The target is the bacterial damage-inducible protein DinB.

Target sequence: MKEHLISLYEYGDWVNQRLLKPAADLTQEQFTREVGAGFGSVHLTLAHILGAEELWFARWQGLSPKTMLSPSEAPTISVMRERWAALSEERRAYLVNLSEADLAAIVHWTNMRGQPYALPRWQVILHCANHSTHHRSEVAALLTQLGHEPESTDLLAFYLQRAGWQWEPTGRS

Starting minibinder sequence: PKRLSRARREEVLRFLREAAERYGDDFDDLAWRVLAKYPELGTPDYIEEMWEMIDEVRAEYRRAHA

Modelled complex:
């Protein structure tokens, strides 16, 4: 179980590289432009993913933050890269040190309103990976609409590349 | 703290009701969605009103889906 969860977060880092590269080429106006998918803009959608990943990482460890990242705290791709790199390093160390008993154990947290929840740790770890994948697809769509189409973000492409298969380009835009 | 105009408050409530019908009534999810559209609600001036609006929409949702 642990190996698959670690692989999903490695996939997430791989997708981040493929999205943040073209996102860094946007003008500030394009970065914040309301385009209509996701949370409206590349900026807001990326800030949401990062904020949720930071919040859930605290929750996996039994903490219950009452606040989360606001979009103004991550105004640029440069800030997002720094925060994601720090999170990714700490998160990987955390996941590697989990036992199978830790994964099966119940995590208790409260939402930002103070309401209590409880689930097995592996479920909340898997939820965060899936939530991020959902919203990364929205970022890819937004980037495409802005004329900055990213490389493929498909999980199959990630697995094929790790296995040594060549991912054929479909053409140049 | 400040208060939204009546018109602005109703606009936000409509957004939250639509989000709850489509995505469910989880507090954090509704908060994330409304802050993406109306970031001023996350400021000290409006954050308590935002919480109240989310509570109102969740109560409505739960009554309708009980």
């Amino acid at each position: 179980m642990k190996e698959h969860l670690i692989s999903l977060y490695e996939y997430g880092d791989w997708v981040n590289q493929r999205l943040l590269k073209p996102a860094a080429d946007l003008t500030q106006e394009q970065f914040t432009r309301e385009v209509g998918a996701g949370f409206g803009s590349v900026h807001l959608t990326l800030a949401h993913i990062l904020g949720a990943e930071e919040l859930w990482f605290a929750r996996w460890q039994g903490l219950s933050p009452k606040t989360m990242l606001s979009p103004s705290e991550a105004p640029t791709i440069s800030v997002m890269r720094e925060r994601w790199a720090a999170l990714s390093e700490e998160r990987r160390a955390y996941l590697v040190n989990l036992s199978e008993a830790d994964l099966a154990a119940i995590v208790h947290w409260t939402n930002m309103r103070g309401q209590p929840y409880a689930l097995p740790r592996w479920q909340v770890i898997l939820h965060c990976a899936n939530h991020s994948t959902h919203h990364r697809s929205e970022v890819a769509a937004l980037l495409t609409q802005l004329g900055h189409e990213p490389e493929s973000t498909d999980l199959l492409a990630f697995y094929l590349q790790r296995a040594g298969w060549q991912w054929e380009p479909t053409g140049r835009s | 703290p400040k208060r939204l105009s009546r018109a602005r408050r109703e606009e936000v409530l409509r957004f939250l009701r639509e989000a709850a019908e489509r995505y469910g009534d989880d507090f954090d999810d509704l908060a994330w969605r409304v802050l993406a559209k109306y970031p001023e609600l996350g400021t000290p001036d409006y954050i308590e009103e935002m919480w109240e609006m989310i509570d109102e929409v969740r109560a409505e949702y739960r009554r309708a889906h009980a």

All the structures and binding outcomes here are computed predictions, not measurements.

## Trial 1

Would Ala31Phe with Trp51Glu count as an affinity-maturing change to the binder? No, predicted affinity stays flat. Glu51 forms a salt bridge with target Arg113, against which the tryptophan packed, while position 31 trades a glancing contact with target Met112 for one with Met68. The binder shifts, and its Asp26 gains hydrogen bonds to target Asn111 and Tyr117, with no net benefit. The starting design remains the template, the best design so far, on which each trial builds.

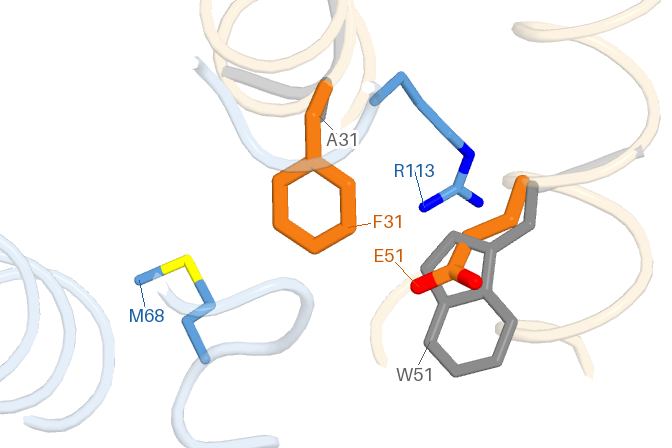
Trp51Glu and Ala31Phe, with the old binder laid onto the new pose, show old side chains in gray, new ones in orange, and target Met68 and Arg113 in blue. Each close-up shows one of several predicted models, with close polar atoms joined by dashes; the discussion ignores those that don't recur across predictions.

## Trial 2

What do Ala36Phe and Lys37His do to binding? They are predicted to weaken it. In the template, Ala36 rests against target Phe39 and Lys37 grazes target Glu34; the variant cannot be placed reliably. A large ring may not fit where alanine sits, but either substitution could be responsible.

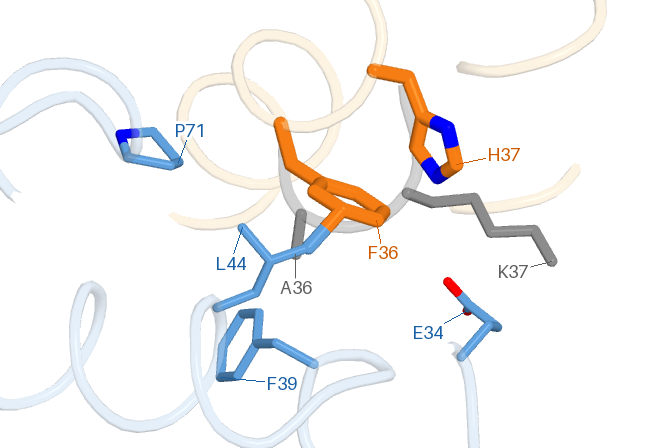
Ala36Phe and Lys37His appear with target Glu34, Phe39, Leu44 and Pro71.

## Trial 3

Do Asp28Pro and Asp55Asn reduce the binder's affinity? Yes, predicted affinity falls sharply. Asp28, in the second helix, forms a salt bridge with target Arg59, packs against target Asn111 and Met112, and hydrogen-bonds to the latter's backbone. Asp55, in the third helix, pairs with target Arg113. Both charges disappear and proline may distort the helix, which could explain why no dependable binding mode emerges.

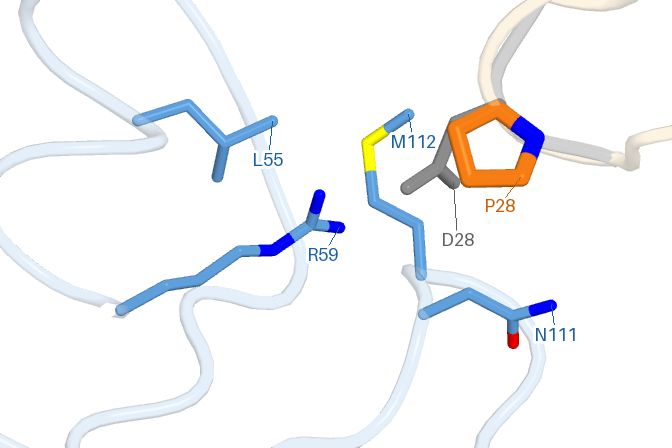
Asp28Pro is laid onto the template's pose beside target Arg59, Asn111 and Met112.

## Trial 4

Is Asp28Leu expected to enhance or reduce affinity? It is expected to reduce it greatly, leaving the binder's placement uncertain. Leucine is branched like aspartate, but its side chain offers neither charge nor hydrogen bonding. Packing alone apparently cannot satisfy target Arg59 and the Met112 backbone.

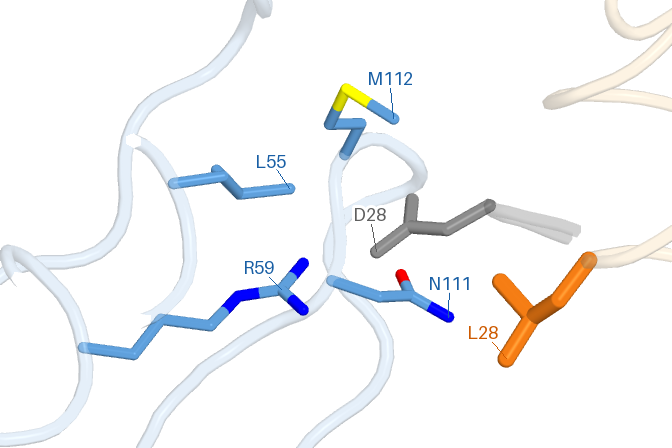
Asp28Leu appears with target Leu55, Arg59, Asn111 and Met112.

## Trial 5

Is Tyr23Glu predicted to strengthen or weaken binding? It is predicted to strengthen it. Neither side chain at this first-helix position holds a steady contact with the target, so direct contacts do not explain the gain. Elsewhere, binder Trp32 leaves target Ala52 and picks up Phe39, Ala47 and Pro71. Glu23 joins the template.

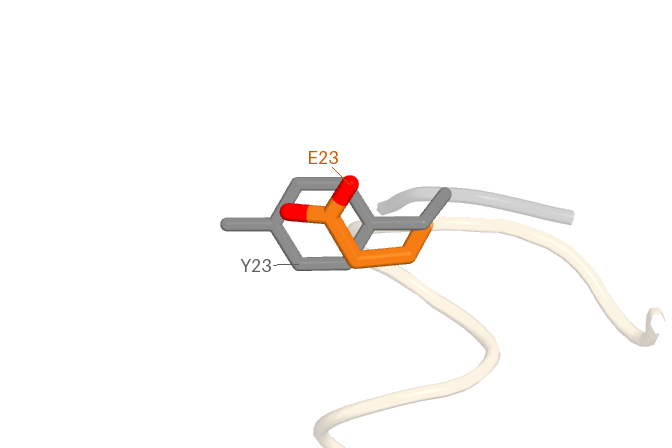
Tyr23Glu is shown with no target residue near enough to draw.

## Trial 6

Would Asp28Ser mature affinity? No, it severely erodes predicted affinity, and the binder finds no convincing position. Serine can hydrogen-bond, but it is short and cannot form the salt bridge with target Arg59. Polarity alone seems insufficient here.

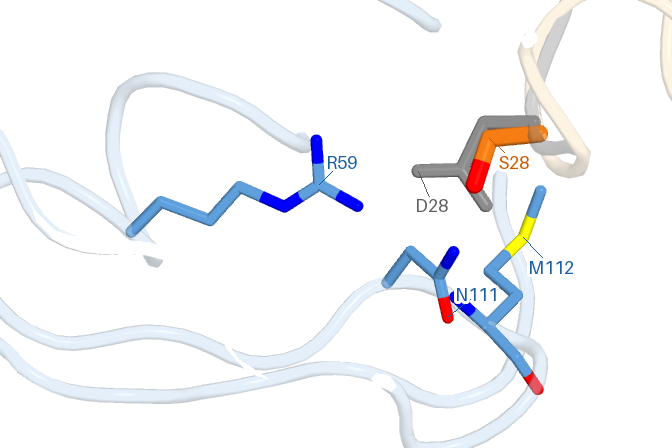
Asp28Ser is laid onto the template's pose beside target Arg59, Asn111 and Met112.

## Trial 7

What do Trp51Ala and Arg58Lys do to binding? They weaken it in the prediction. Alanine hardly reaches target Arg113, where the tryptophan supplied a broad packing surface, and lysine loses arginine's hydrogen bond to target Gln115. The binder also shifts. Either loss on the third helix could account for the decline.

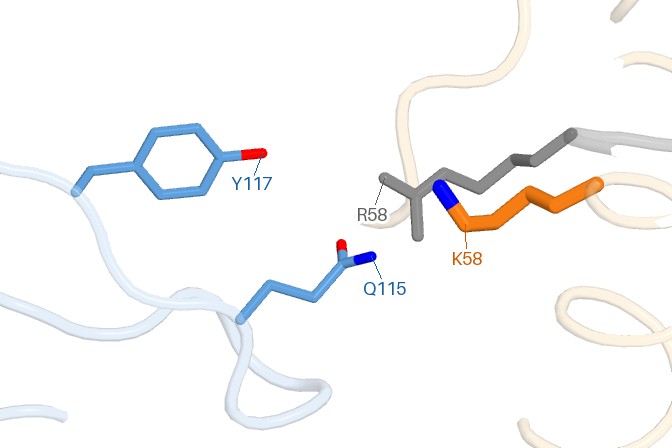
Arg58Lys appears with target Gln115 and Tyr117.

## Trial 8

Does Trp32Ser reduce affinity? No, it leaves predicted affinity about as it is. On the second helix, Trp32 lies against target Phe39, Ala47, His48, Met68 and Pro71, whereas serine keeps only Met68. The contacts do not explain this tolerance, a reminder that a well-packed residue need not be essential. The template keeps Trp32.

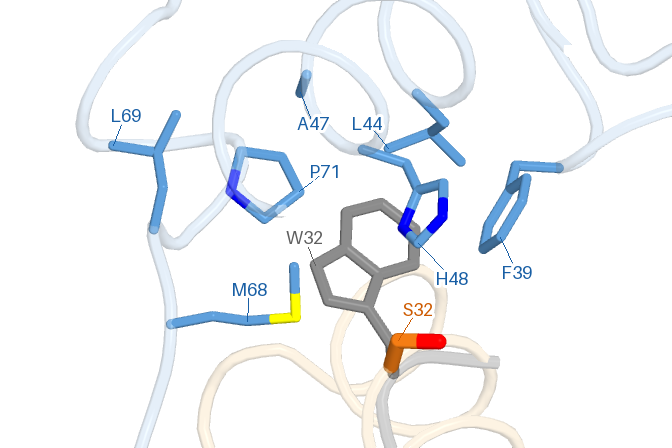
Trp32Ser appears with target residues including Phe39, His48, Met68 and Pro71.

## Trial 9

Should we expect Phe15Gln with Phe27Val to enhance or reduce affinity? The pair is expected to enhance it. Position 15 has no lasting target contact before or after. Val27 keeps the packing against target Arg113 and adds Asn111, which binder Asp28 gives up, while binder Trp51 gains target Met112. The smaller valine may let this stretch of the target settle closer, though its effect cannot be separated from that of Gln15. Both enter the template.

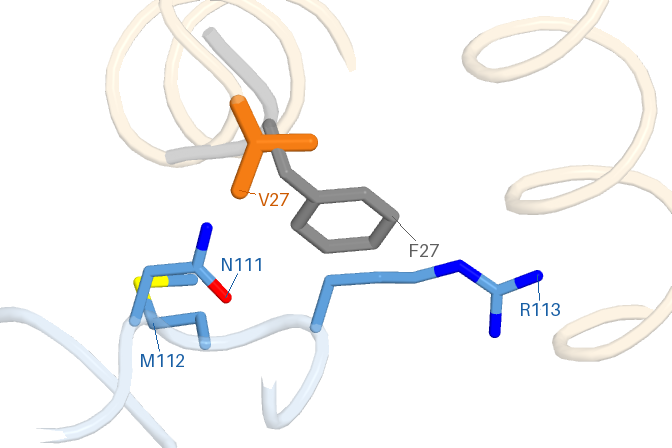
Phe27Val appears with target Asn111, Met112 and Arg113.

## Trial 10

Is the variant with Glu23Leu and Arg58Asn predicted to bind more strongly or more weakly? The prediction is weaker binding. Leucine removes a potentially repulsive charge near target Glu138 but makes no stable contact itself. The short Asn58 loses the hydrogen bond to target Gln115, a loss that may outweigh any relief from repulsion.

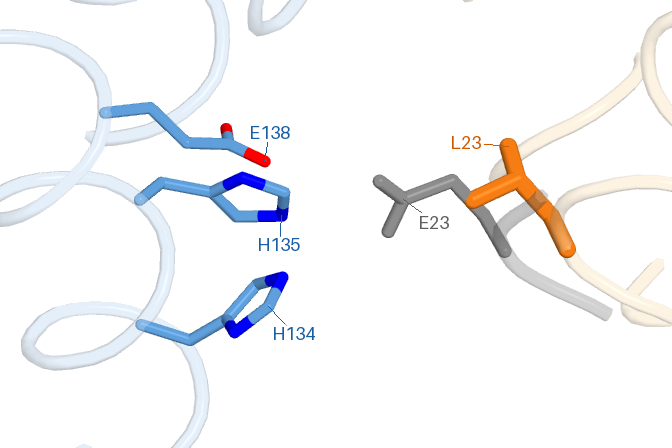
Glu23Leu appears with target His134, His135 and Glu138.

## Trial 11

Would Asp28Trp be an affinity-maturing substitution? No, computed affinity erodes badly, and no trustworthy arrangement of the complex remains. The bulky, neutral ring cannot replace the salt bridge to target Arg59 and may crowd the target's Met112 loop.

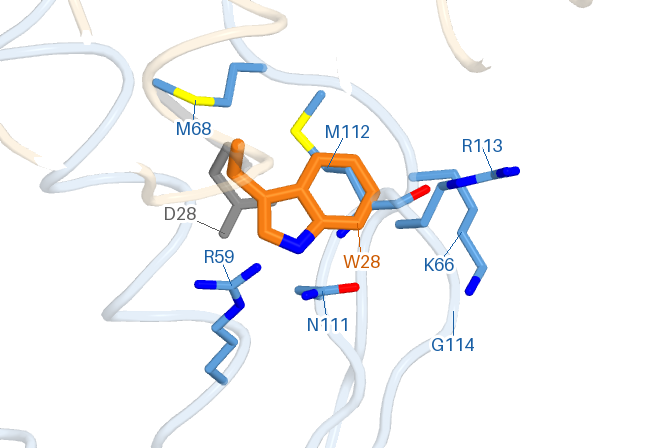
Asp28Trp is laid onto the template's pose near target Arg59, Met68, Asn111 and Met112.

## Trial 12

What does Asp29Ala do to binding? It weakens modelled binding. Asp29, on the second helix, hydrogen-bonds to target His48, while alanine's methyl group makes no consistent contact. As this substitution comes alone, it suggests that the polar link is useful.

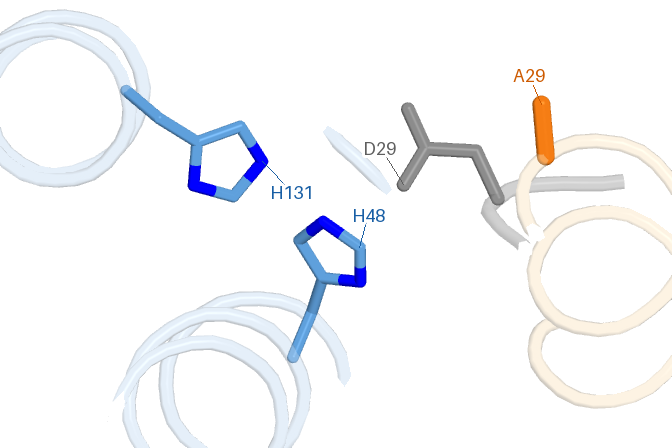
Asp29Ala appears with target His48 and His131.

## Trial 13

Does Ala19Leu reduce affinity for the target? No, it raises predicted affinity greatly. Where alanine had no steady contact, leucine reaches from the first helix to the ring of target Phe39. Binder Arg22 also engages that loop, packing against target Gly36 and Ala37 and hydrogen-bonding to the Gly38 backbone. These gains apparently outweigh the packing lost by binder Val27 and Arg33. Leu19 joins the template.

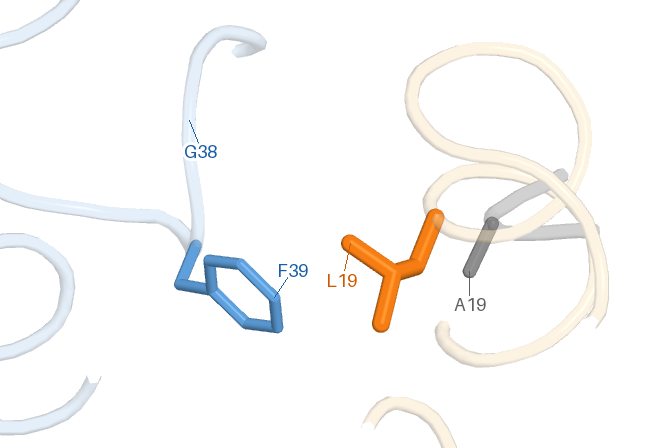
Ala19Leu appears with target Gly38 and Phe39.

## Trial 14

Are Val27Asn and Asp55Gln expected to enhance or reduce affinity? They are expected to reduce it drastically, with no reliable placement of the binder. Val27 only brushes target Asn111, Arg113 and Gln115 in this template, whereas Asp55 forms a salt bridge with that arginine. Losing the charge is a plausible cause, though asparagine may also unsettle the second helix.

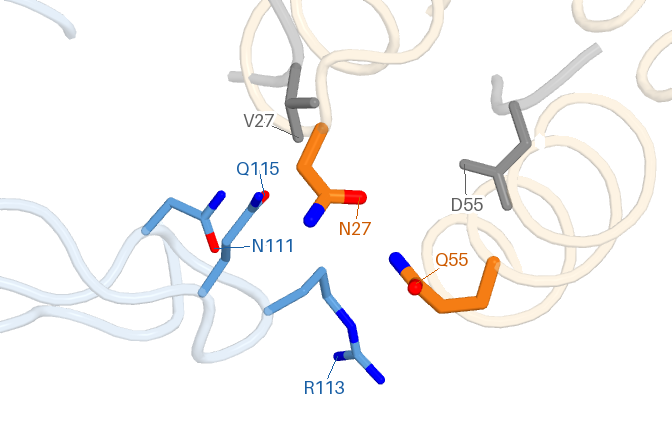
Val27Asn and Asp55Gln appear with target Asn111, Arg113 and Gln115.

## Trial 15

Is Leu19Tyr predicted to strengthen or weaken binding? It is predicted to weaken it greatly. Tyrosine still lies against target Phe39, and binder Arg33 regains packing there, while binder Arg22 loses target Ala37. These modest changes hardly explain so large a drop; perhaps the longer, polar-tipped ring fits the loop less well than leucine.

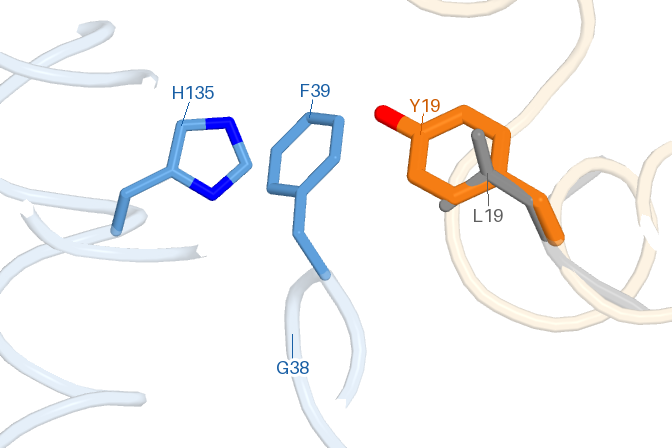
Leu19Tyr appears with target Gly38, Phe39 and His135.

## Trial 16

Would Asp28Glu mature affinity? No, predicted affinity stays about level. Glutamate preserves the salt bridge to target Arg59 and the packing and backbone hydrogen bond at Met112, and adds packing against Asn111. Set beside proline, leucine, serine and tryptophan, it suggests that the carboxylate matters more than the exact length. The template keeps Asp28.

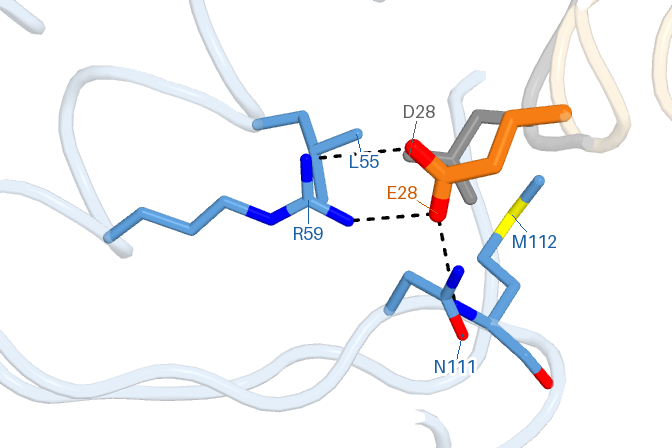
Asp28Glu appears with target Leu55, Arg59, Asn111 and Met112.

## Trial 17

What do Glu23Gln and Asp55Ile do to binding? They are predicted to weaken it. Gln23 gives up a hydrogen bond to target His134, but bonds to target Glu138 and the Gly38 backbone and packs against Phe39. Ile55 touches target Arg113 without pairing with its charge. The exchange at position 23 looks favorable, so the lost salt bridge is the likelier cause, although neither substitution is tested alone.

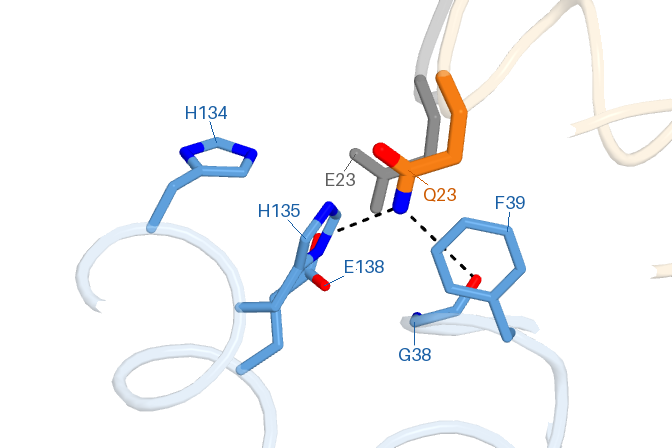
Glu23Gln appears with target Gly38, Phe39, His134 and Glu138.

## What the target wants

Which design comes out best? It is the template from trial 13, carrying Phe15Gln, Ala19Leu, Tyr23Glu and Phe27Val. Its interface is modelled with confidence, and it is predicted to bind far better than the starting design.

Final sequence: PKRLSRARREEVLRQLRELAEREGDDVDDLAWRVLAKYPELGTPDYIEEMWEMIDEVRAEYRRAHA

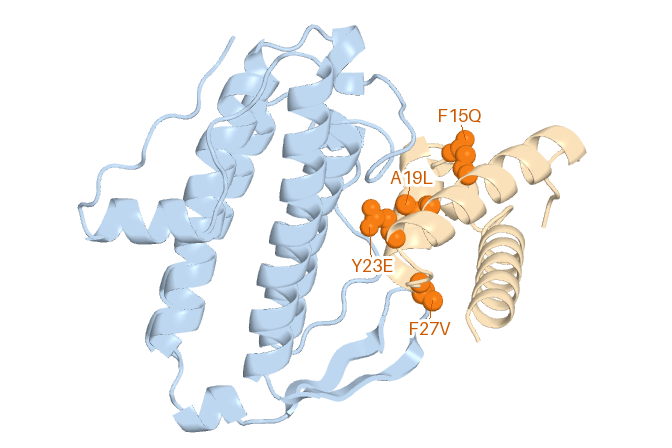
The whole final complex shows the target in pale blue, the binder in pale orange, and side chains that differ from the start as orange spheres.

The predictions most clearly favor an acidic side chain at binder position 28, either aspartate or glutamate, to engage target Arg59 and the Met112 backbone. They also strongly favor leucine at 19 against target Phe39, over both the smaller alanine and the larger tyrosine. Aspartate is preferred to alanine at 29, facing target His48, and glutamate to tyrosine at 23, for reasons that are less clear.

Evidence from paired substitutions is more tentative. It supports keeping binder Asp55 opposite target Arg113, and taking Gln15 and Val27 together. Binder Trp51 packs against the target's Met112 and Arg113 loop, though glutamate is tolerated there in one pairing. Binder Trp32 makes broad contact, yet serine does about as well in an earlier template.

Above all, the predictions argue against a neutral residue at binder position 28. They also suggest caution in removing the charge at 55, shortening Arg58, or placing rings at 36 and 37 together.